Side-chain replacements in a minibinder against a head decoration protein

The target was a head decoration protein from the Terrabacteria group, and the sequence used may represent a single domain. Its binding site combined a largely hydrophobic patch of loop and strand residues with a helical segment carrying charged side chains. The starting design, a minibinder of 94 residues, faced this site mainly with its beta strands.

Target sequence: MAENLYSKIGEVKLDNLIADSIVPVLVKGITLEKGQGVLKRGTVLGIVTATGLAKVVDSSKTDGTENADCILADDVDTGDGSATTDFPAQAYISGCFNRNALIFGGTDTVEKHETRLRELGIFLKDNIAY

Starting binder sequence: SSLRVRFDKENGFVMFNFNKEGEGSALAVTLDKDGTLSFYYWSDDEEFSLKIKSKDYEKLKEIVLEILKELGFDEYEKFRKEYEKAVEIFEKLQ

The two are predicted to dock like this:
């Protein structure tokens, strides 16, 4: 039973990616498709409709990953495609994040995905510093 | 307009995400089990945040409803239903 696939991180510490704690930072488990190389924390992910696997968001696609879904929480090396399995990971589904720390696929920029992220409860802000 | 509700029983909060799809405005409302109500609103023109703490869950509910009306969100019945469910759970945790 997949009753609750997310949780609030207890005490949220602000960093280059997490810009504010006013909106709870929530995570869910995802499975990254193998063969995407090293994916960095802050990579915006879309979900392949046919498989449910997560890939770097890329607005030029038509497989479902053209739509932003979540933000990768940790660096993961998904390799070159030779692995026999895909890669479990955690991704943020809620919170306030530094617009300038996000990573997108293809030639995408934050403006392509900001509205969709906001609709999901993922808000983008400039860096809080100072 | 739509409303997404995320309930975290283990950490004792419920989050309501209101948005007007395609309009670039969204409101996040969070109620913690200790009575802290947090708002975060973003639009192309403005953003604000607000925290209110009260043990009067009915008053907090009415404040949210007034803000929804003022900002033009319209998912009132789903909000009421889910808010009341969350409060019932929170009151049992106390």
């Amino acid at each position: 039973m997949a009753e609750n696939l997310y949780s609030k991180i207890g005490e949220v510490k602000l960093d280059n990616l997490i810009a504010d704690s006013i909106v709870p930072v929530l995570v869910k488990g995802i499975t990254l498709e193998k063969g995407q190389g090293v994916l960095k924390r802050g990579t915006v992910l879309g979900i392949v409709t046919a498989t449910g696997l997560a890939k770097v968001v890329d607005s030029s696609k038509t497989d479902g990953t053209e739509n932003a879904d979540c933000i990768l929480a940790d660096d993961v090396d998904t390799g070159d495609g030779s692995a026999t399995t895909d890669f479990p990971a955690q991704a943020y589904i809620s919170g306030c994040f530094n617009r300038n720390a996000l990573i997108f696929g293809g030639t995408d920029t934050v403006e392509k995905h900001e509205t969709r992220l906001r609709e999901l409860g993922i808000f983008l802000k400039d860096n809080i510093a100072y | 307009s739509s409303l997404r509700v995320r309930f975290d029983k283990e950490n004792g909060f419920v989050m309501f995400n209101f948005n007007k799809e395609g309009e670039g405005s969204a409101l996040a409302v969070t109620l913690d089990k200790d009575g802290t109500l947090s708002f975060y609103y973003w639009s192309d023109d403005e953003e604000f945040s607000l925290k209110i703490k009260s043990k009067d869950y009915e008053k907090l509910k009415e404040i949210v409803l007034e803000i929804l009306k003022e900002l033009g969100f319209d998912e009132y019945e789903k909000f009421r239903k889910e808010y009341e469910k969350a409060v019932e759970i929170f009151e049992k945790l106390q």

All structures and binding outcomes described here were computed, and none came from experiment. Each mutant was made from the best design so far, termed the baseline, and compared with it. Replacements always refer to binder residues.

Replacing Tyr40 with His, in the fourth strand, decreased predicted affinity. The tyrosine had lain against target Ile22, Val23, Cys96 and Phe123, whereas the mutant could not be placed on the target with confidence. The smaller, more polar histidine was probably a poor match for this hydrophobic cluster.

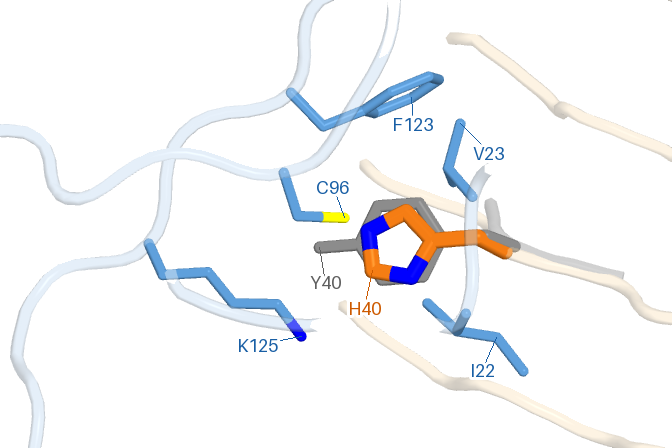
Tyr40 to His near target Ile22, Val23, Cys96 and Phe123, with the old side chain in gray, the new one in orange and target residues in blue. Here and below, any dashes link polar atoms that lie close in one sampled model; some don't hold up in repeat predictions, and the text doesn't count them.

The Asn19 to Arg mutant, altered in the second strand, was predicted to bind more weakly. Asn19 had rested on target Glu119 and hydrogen bonded to its backbone. Arginine might have paired with the glutamate, but no reliable binding arrangement emerged, suggesting that a short amide fitted here better than a long, charged side chain.

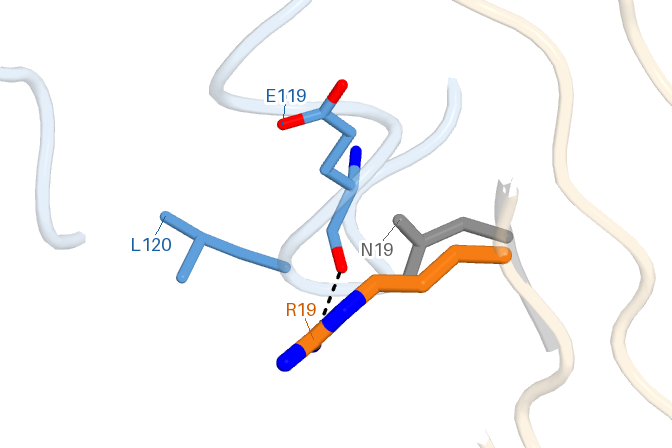
Asn19 to Arg beside target Glu119 and Leu120.

Arg6 to Leu, in the first strand, left predicted affinity essentially unchanged. Arginine had packed against target Leu26 and Ile93 and hydrogen bonded to the backbones of Ile93 and Leu120. Leucine gave up those bonds, kept the packing and also reached target Tyr6, so added nonpolar contact may have offset the loss. The starting design remained the baseline.

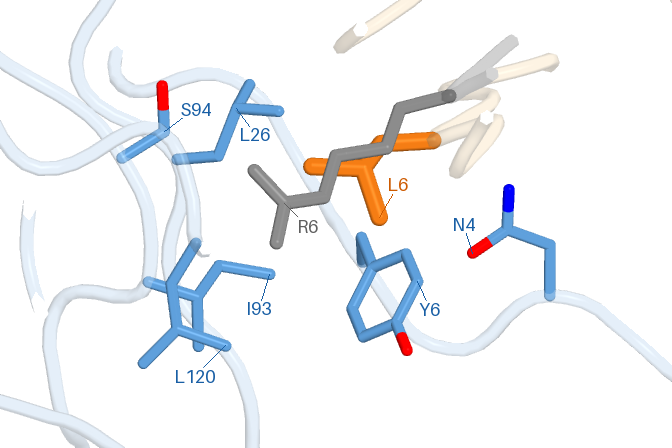
Arg6 to Leu among target Tyr6, Leu26, Ile93 and Leu120.

With Met15 to Leu, in the second strand, predicted affinity increased. Methionine had packed against target Pro24, while leucine only grazed Pro24, Leu26 and Ser94. Elsewhere, binder Arg4 no longer lay near the like charge of target Arg116, and binder Arg6 lost its hydrogen bond to Leu120. Reduced repulsion may have helped, but the local contacts did not explain the gain. Leu15 was carried forward.

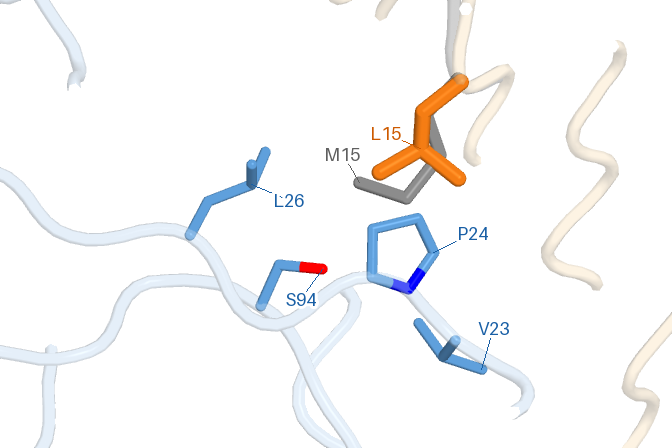
Met15 to Leu near target Pro24, Leu26 and Ser94.

Gly22 to Leu and Gly24 to Pro, made together in one loop, were favored by the calculation. The glycines had formed backbone hydrogen bonds with target Glu119 and Arg118, respectively. Neither new residue held a consistent contact, and binder Asp44 lost a salt bridge to Arg118. Replacing flexible glycines may have stiffened the loop, although the contacts offered no explanation and the two effects could not be separated. Both replacements entered the baseline.

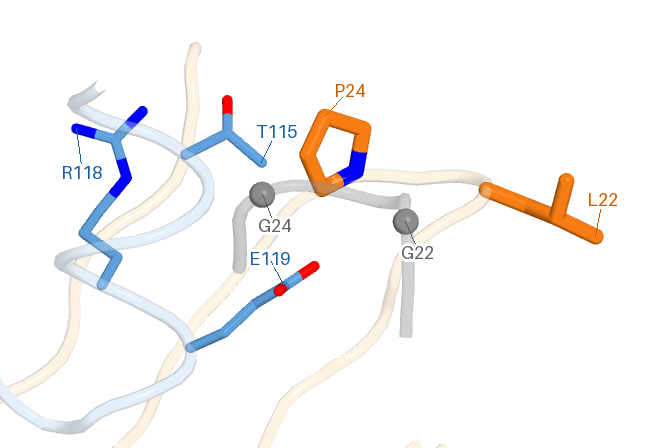
Gly22 to Leu and Gly24 to Pro near target Thr115, Arg118 and Glu119.

A mutant combining Leu15 to Tyr with Asn17 to Gln, both in the second strand, was predicted to bind more weakly. Leu15 packed against target Pro24 in this baseline, and tyrosine extended that contact to Val23. Asn17 had only brushed target Gly121 and Phe123, whereas glutamine packed on Phe123 and hydrogen bonded to the backbones of Arg118 and Gly121. However, binder Arg6 and Phe7 lost contact with target Tyr6, as did binder Ala28 with Val23. The larger side chains may have gained local contacts at the expense of the wider fit, but neither could be blamed individually.

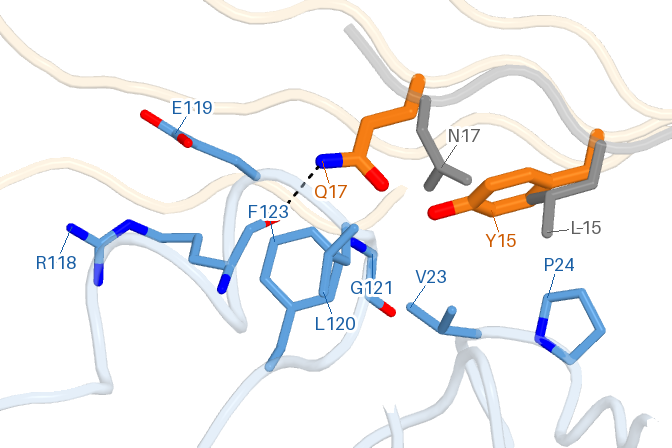
Leu15 to Tyr and Asn17 to Gln facing target Val23, Pro24, Arg118, Gly121 and Phe123.

Glu21 to Lys, in a loop, together with Ser38 to Ala, in the fourth strand, sharply decreased predicted affinity. Lysine turned a like-charge approach to target Glu119 into a salt bridge, and alanine packed against target Ile22 as serine had. Meanwhile, binder Phe7 lost its backbone hydrogen bond to target Tyr6, and Leu15 lost its packing on target Pro24. An apparently attractive charge pair was thus not enough to benefit this double mutant.

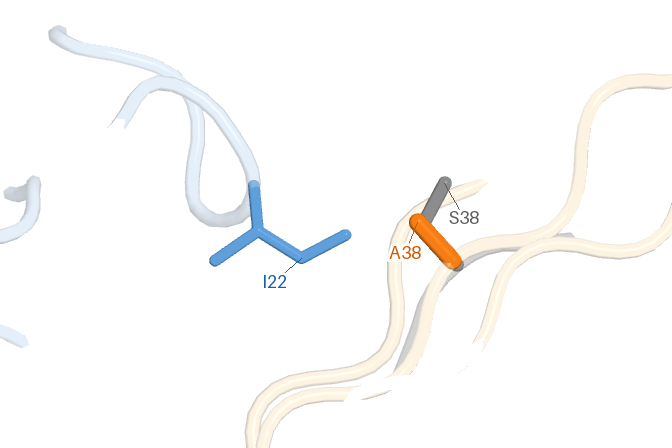
Ser38 to Ala beside target Ile22.

Arg6 to Phe was strongly disfavored by the calculation. In this baseline, arginine contacted target Tyr6 and Ile93 and hydrogen bonded to the backbones of Ile93 and Leu120. Phenylalanine packed only against Leu26 and Ile93. Binder Arg4 gained contact with Leu120, but Leu15 lost contact with target Pro24. Since leucine had been tolerated earlier without the hydrogen bonds, the bulk and rigidity of the ring were a plausible cause.

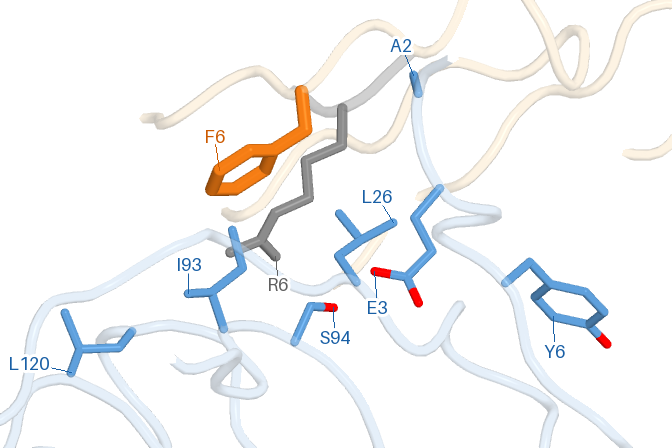
Arg6 to Phe among target Tyr6, Leu26, Ile93 and Leu120.

Predicted affinity decreased with Asn17 to Thr. Threonine packed against target Gly121 and Phe123, which asparagine had scarcely reached, and binder Arg4 gained contact with Leu120. Binder Arg6 and Phe7 again lost target Tyr6, however, and Phe13 lost target Lys8. As with the glutamine-containing mutant, closer contact at position 17 coincided with losses near the target's amino terminus, possibly because the sheet sat differently.

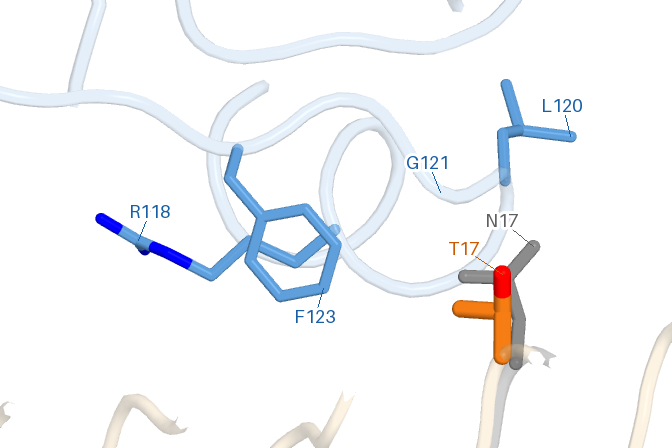
Asn17 to Thr near target Gly121 and Phe123.

The Leu15 to Pro mutant was predicted to bind far more weakly. Leucine had rested on target Pro24, but the mutant yielded no dependable model of the complex. Proline lacks a backbone amide hydrogen and fits poorly within beta strands, so it probably distorted the second strand.

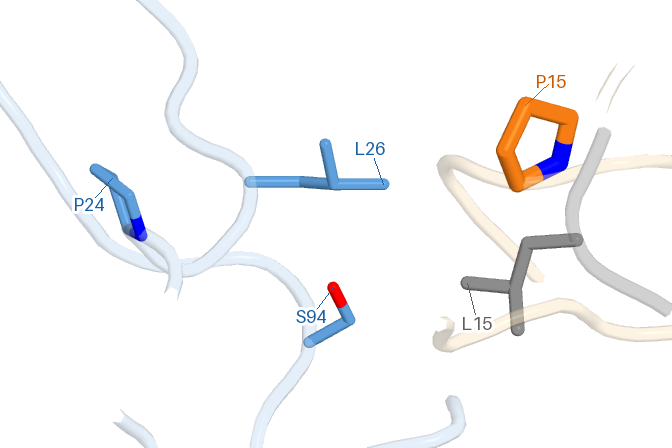
Leu15 to Pro near target Pro24, Leu26 and Ser94.

Trp42 to Asp, in the fourth strand, increased predicted affinity. Tryptophan had packed against target Arg118 and Phe123. Aspartate kept contact with Phe123 and formed a salt bridge with Arg118, which also regained its salt bridge with binder Asp44. This pair of carboxylates appeared to outweigh a like-charge approach to target Glu114 and the loss of packing by Phe13 on target Lys8 and by Tyr40 on target Lys125. The mutant became the baseline.

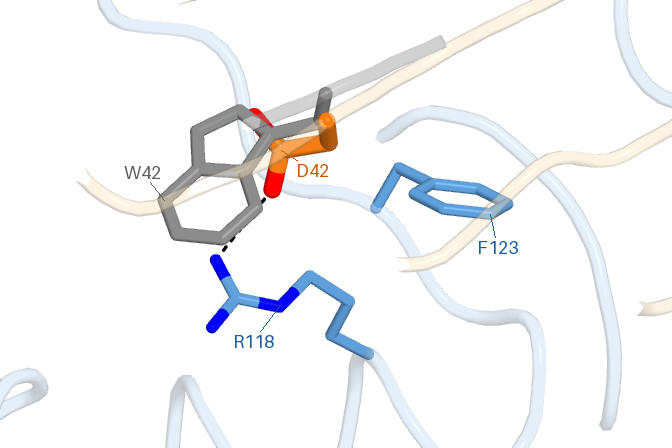
Trp42 to Asp beside target Arg118 and Phe123.

The calculation disfavored Asp8 to Tyr, in the first strand. Aspartate had made only marginal contact with target Tyr6, whereas tyrosine packed against target Pro24 and Leu26, and the binder shifted on the target. Binder Lys9, Val14 and Phe16 gained contacts, but Phe13 left Pro24, and Asn19 lost both its packing and its hydrogen bond with target Glu119. The new ring may have competed for a surface already served by Phe13.

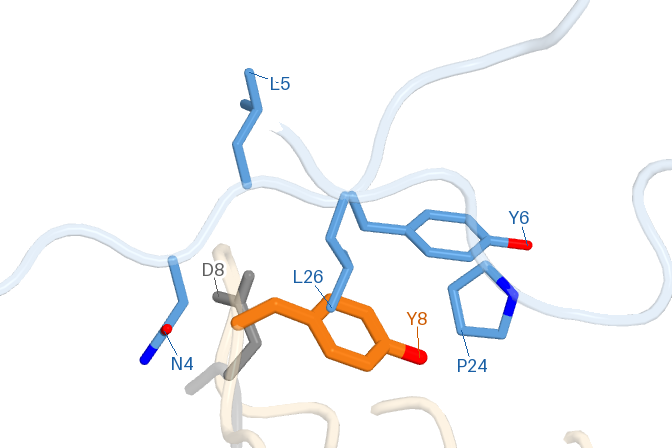
Asp8 to Tyr near target Tyr6, Pro24 and Leu26.

Arg6 to Gly lowered predicted affinity. Arginine had packed against target Tyr6, while glycine made only faint contact with Leu26. Binder Leu15 gained packing on target Val23 and Leu26, but Tyr40 lost Cys96. Taken with the leucine and phenylalanine mutants, this suggested that position 6 needed a substantial but non-aromatic side chain. Glycine may also have loosened the strand.

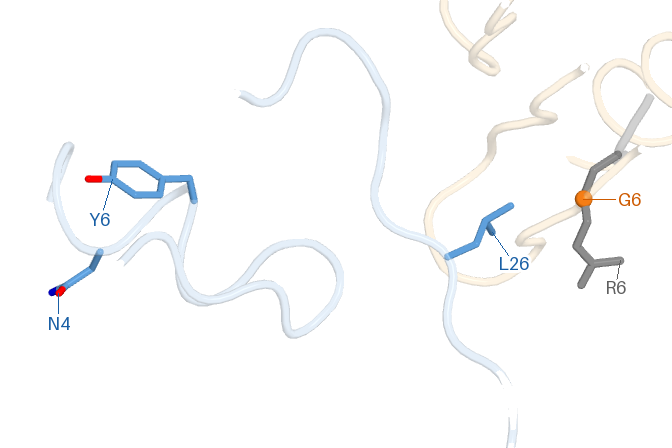
Arg6 to Gly near target Asn4, Tyr6 and Leu26.

With Arg4 to Met, also in the first strand, the binder was predicted to bind much more weakly. Arginine had hydrogen bonded to the backbone of target Leu120, and methionine only packed against that residue. No other contact changes accompanied this, pointing to the polar tip of the arginine as an anchor that nonpolar contact could not replace.

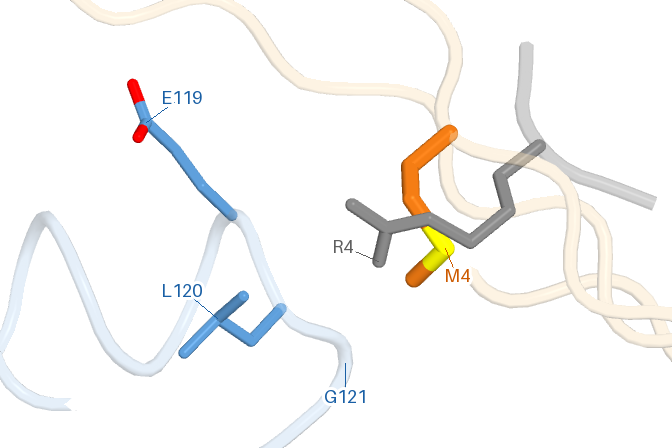
Arg4 to Met beside target Glu119, Leu120 and Gly121.

Asp44 to Lys, a charge reversal in a loop, was disfavored by the calculation. The salt bridge with target Arg118 gave way to a glancing contact, and the binder moved. Binder Asp8 reached target Leu26, Glu47 paired with target Lys125, and Asp42 drew away from target Glu114, but Arg4 lost its hydrogen bond to Leu120. The result was consistent with Arg118 preferring an acidic partner.

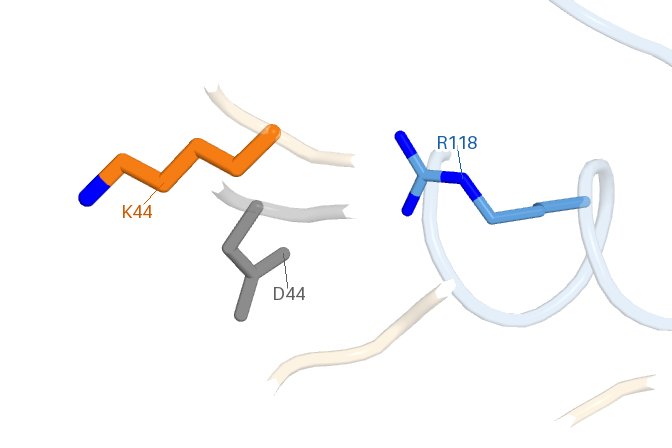
Asp44 to Lys beside target Arg118.

Ser38 to Ala, this time alone, decreased predicted affinity. Both residues packed against target Ile22, and the mutant even gained a salt bridge between binder Glu47 and target Lys125, so the contacts did not account for the result. The alanine may therefore have contributed to the earlier decline with Glu21 to Lys, although the baselines differed.

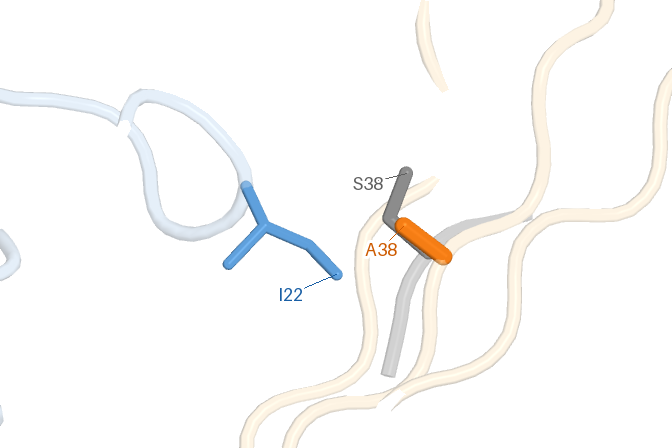
Ser38 to Ala next to target Ile22.

The Phe39 to Leu mutant, altered in the fourth strand, was predicted to bind more tightly. Both side chains made only minimal contact with target Ile22, leaving the gain unexplained at the interface. An effect on the binder's own packing, between the contacting residues Ser38 and Tyr40, was possible. The replacement was kept.

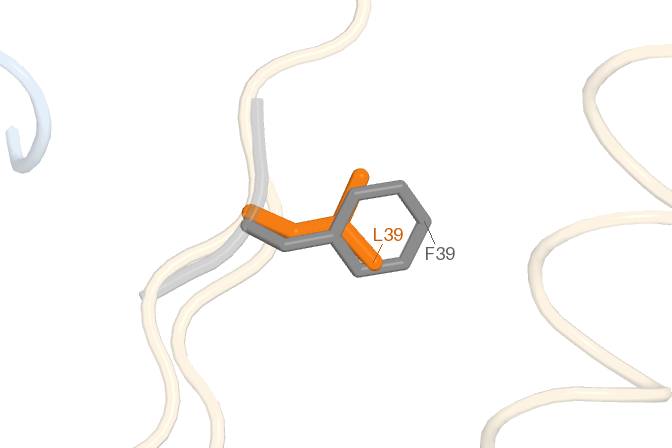
Phe39 to Leu, with no target residue close enough to be drawn.

This mutant was the best design overall, carrying Met15 to Leu, Gly22 to Leu, Gly24 to Pro, Phe39 to Leu and Trp42 to Asp. It was predicted to bind far more tightly than the starting design, and its interface was modelled with confidence. In that model, binder Pro24 made a backbone hydrogen bond with target Arg118.

Final binder sequence: SSLRVRFDKENGFVLFNFNKELEPSALAVTLDKDGTLSLYYDSDDEEFSLKIKSKDYEKLKEIVLEILKELGFDEYEKFRKEYEKAVEIFEKLQ

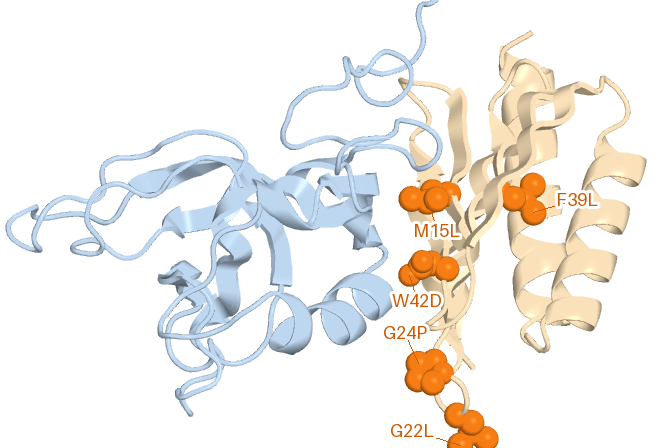
The final complex, with the target in pale blue, the binder in pale orange and the side chains that differ from the start as orange spheres.

Overall, the predictions favored a binder that covered the target's hydrophobic patch and anchored its helical segment through polar groups. On the patch, binder Tyr40 supplied a large aromatic ring for target Ile22, Val23, Cys96 and Phe123, and Phe13 covered target Ile9, Pro24 and Leu26. The small binder residues Ala26, Ala28, Thr30 and Ser38 completed this surface, although of these only Ser38 was varied, and Phe13 was also untested. At the helix, the calculation preferred Arg4 and Asn19 as hydrogen-bonding partners for the backbones of target Leu120 and Glu119, and acidic residues at binder positions 42 and 44 for target Arg118. It also favored arginine or leucine at position 6 against target Ile93, leucine at 15 and 39, asparagine at 17, and Leu22 with Pro24 as a pair in the binder's loop.

The predictions argued against an aromatic residue at binder position 6 or 8, glycine at 6, proline at 15, histidine at 40, alanine at 38, a positive charge at 19 or 44, and loss of the hydrogen-bonding group at 4. Added local contacts were often not favored when established contacts elsewhere were lost with them.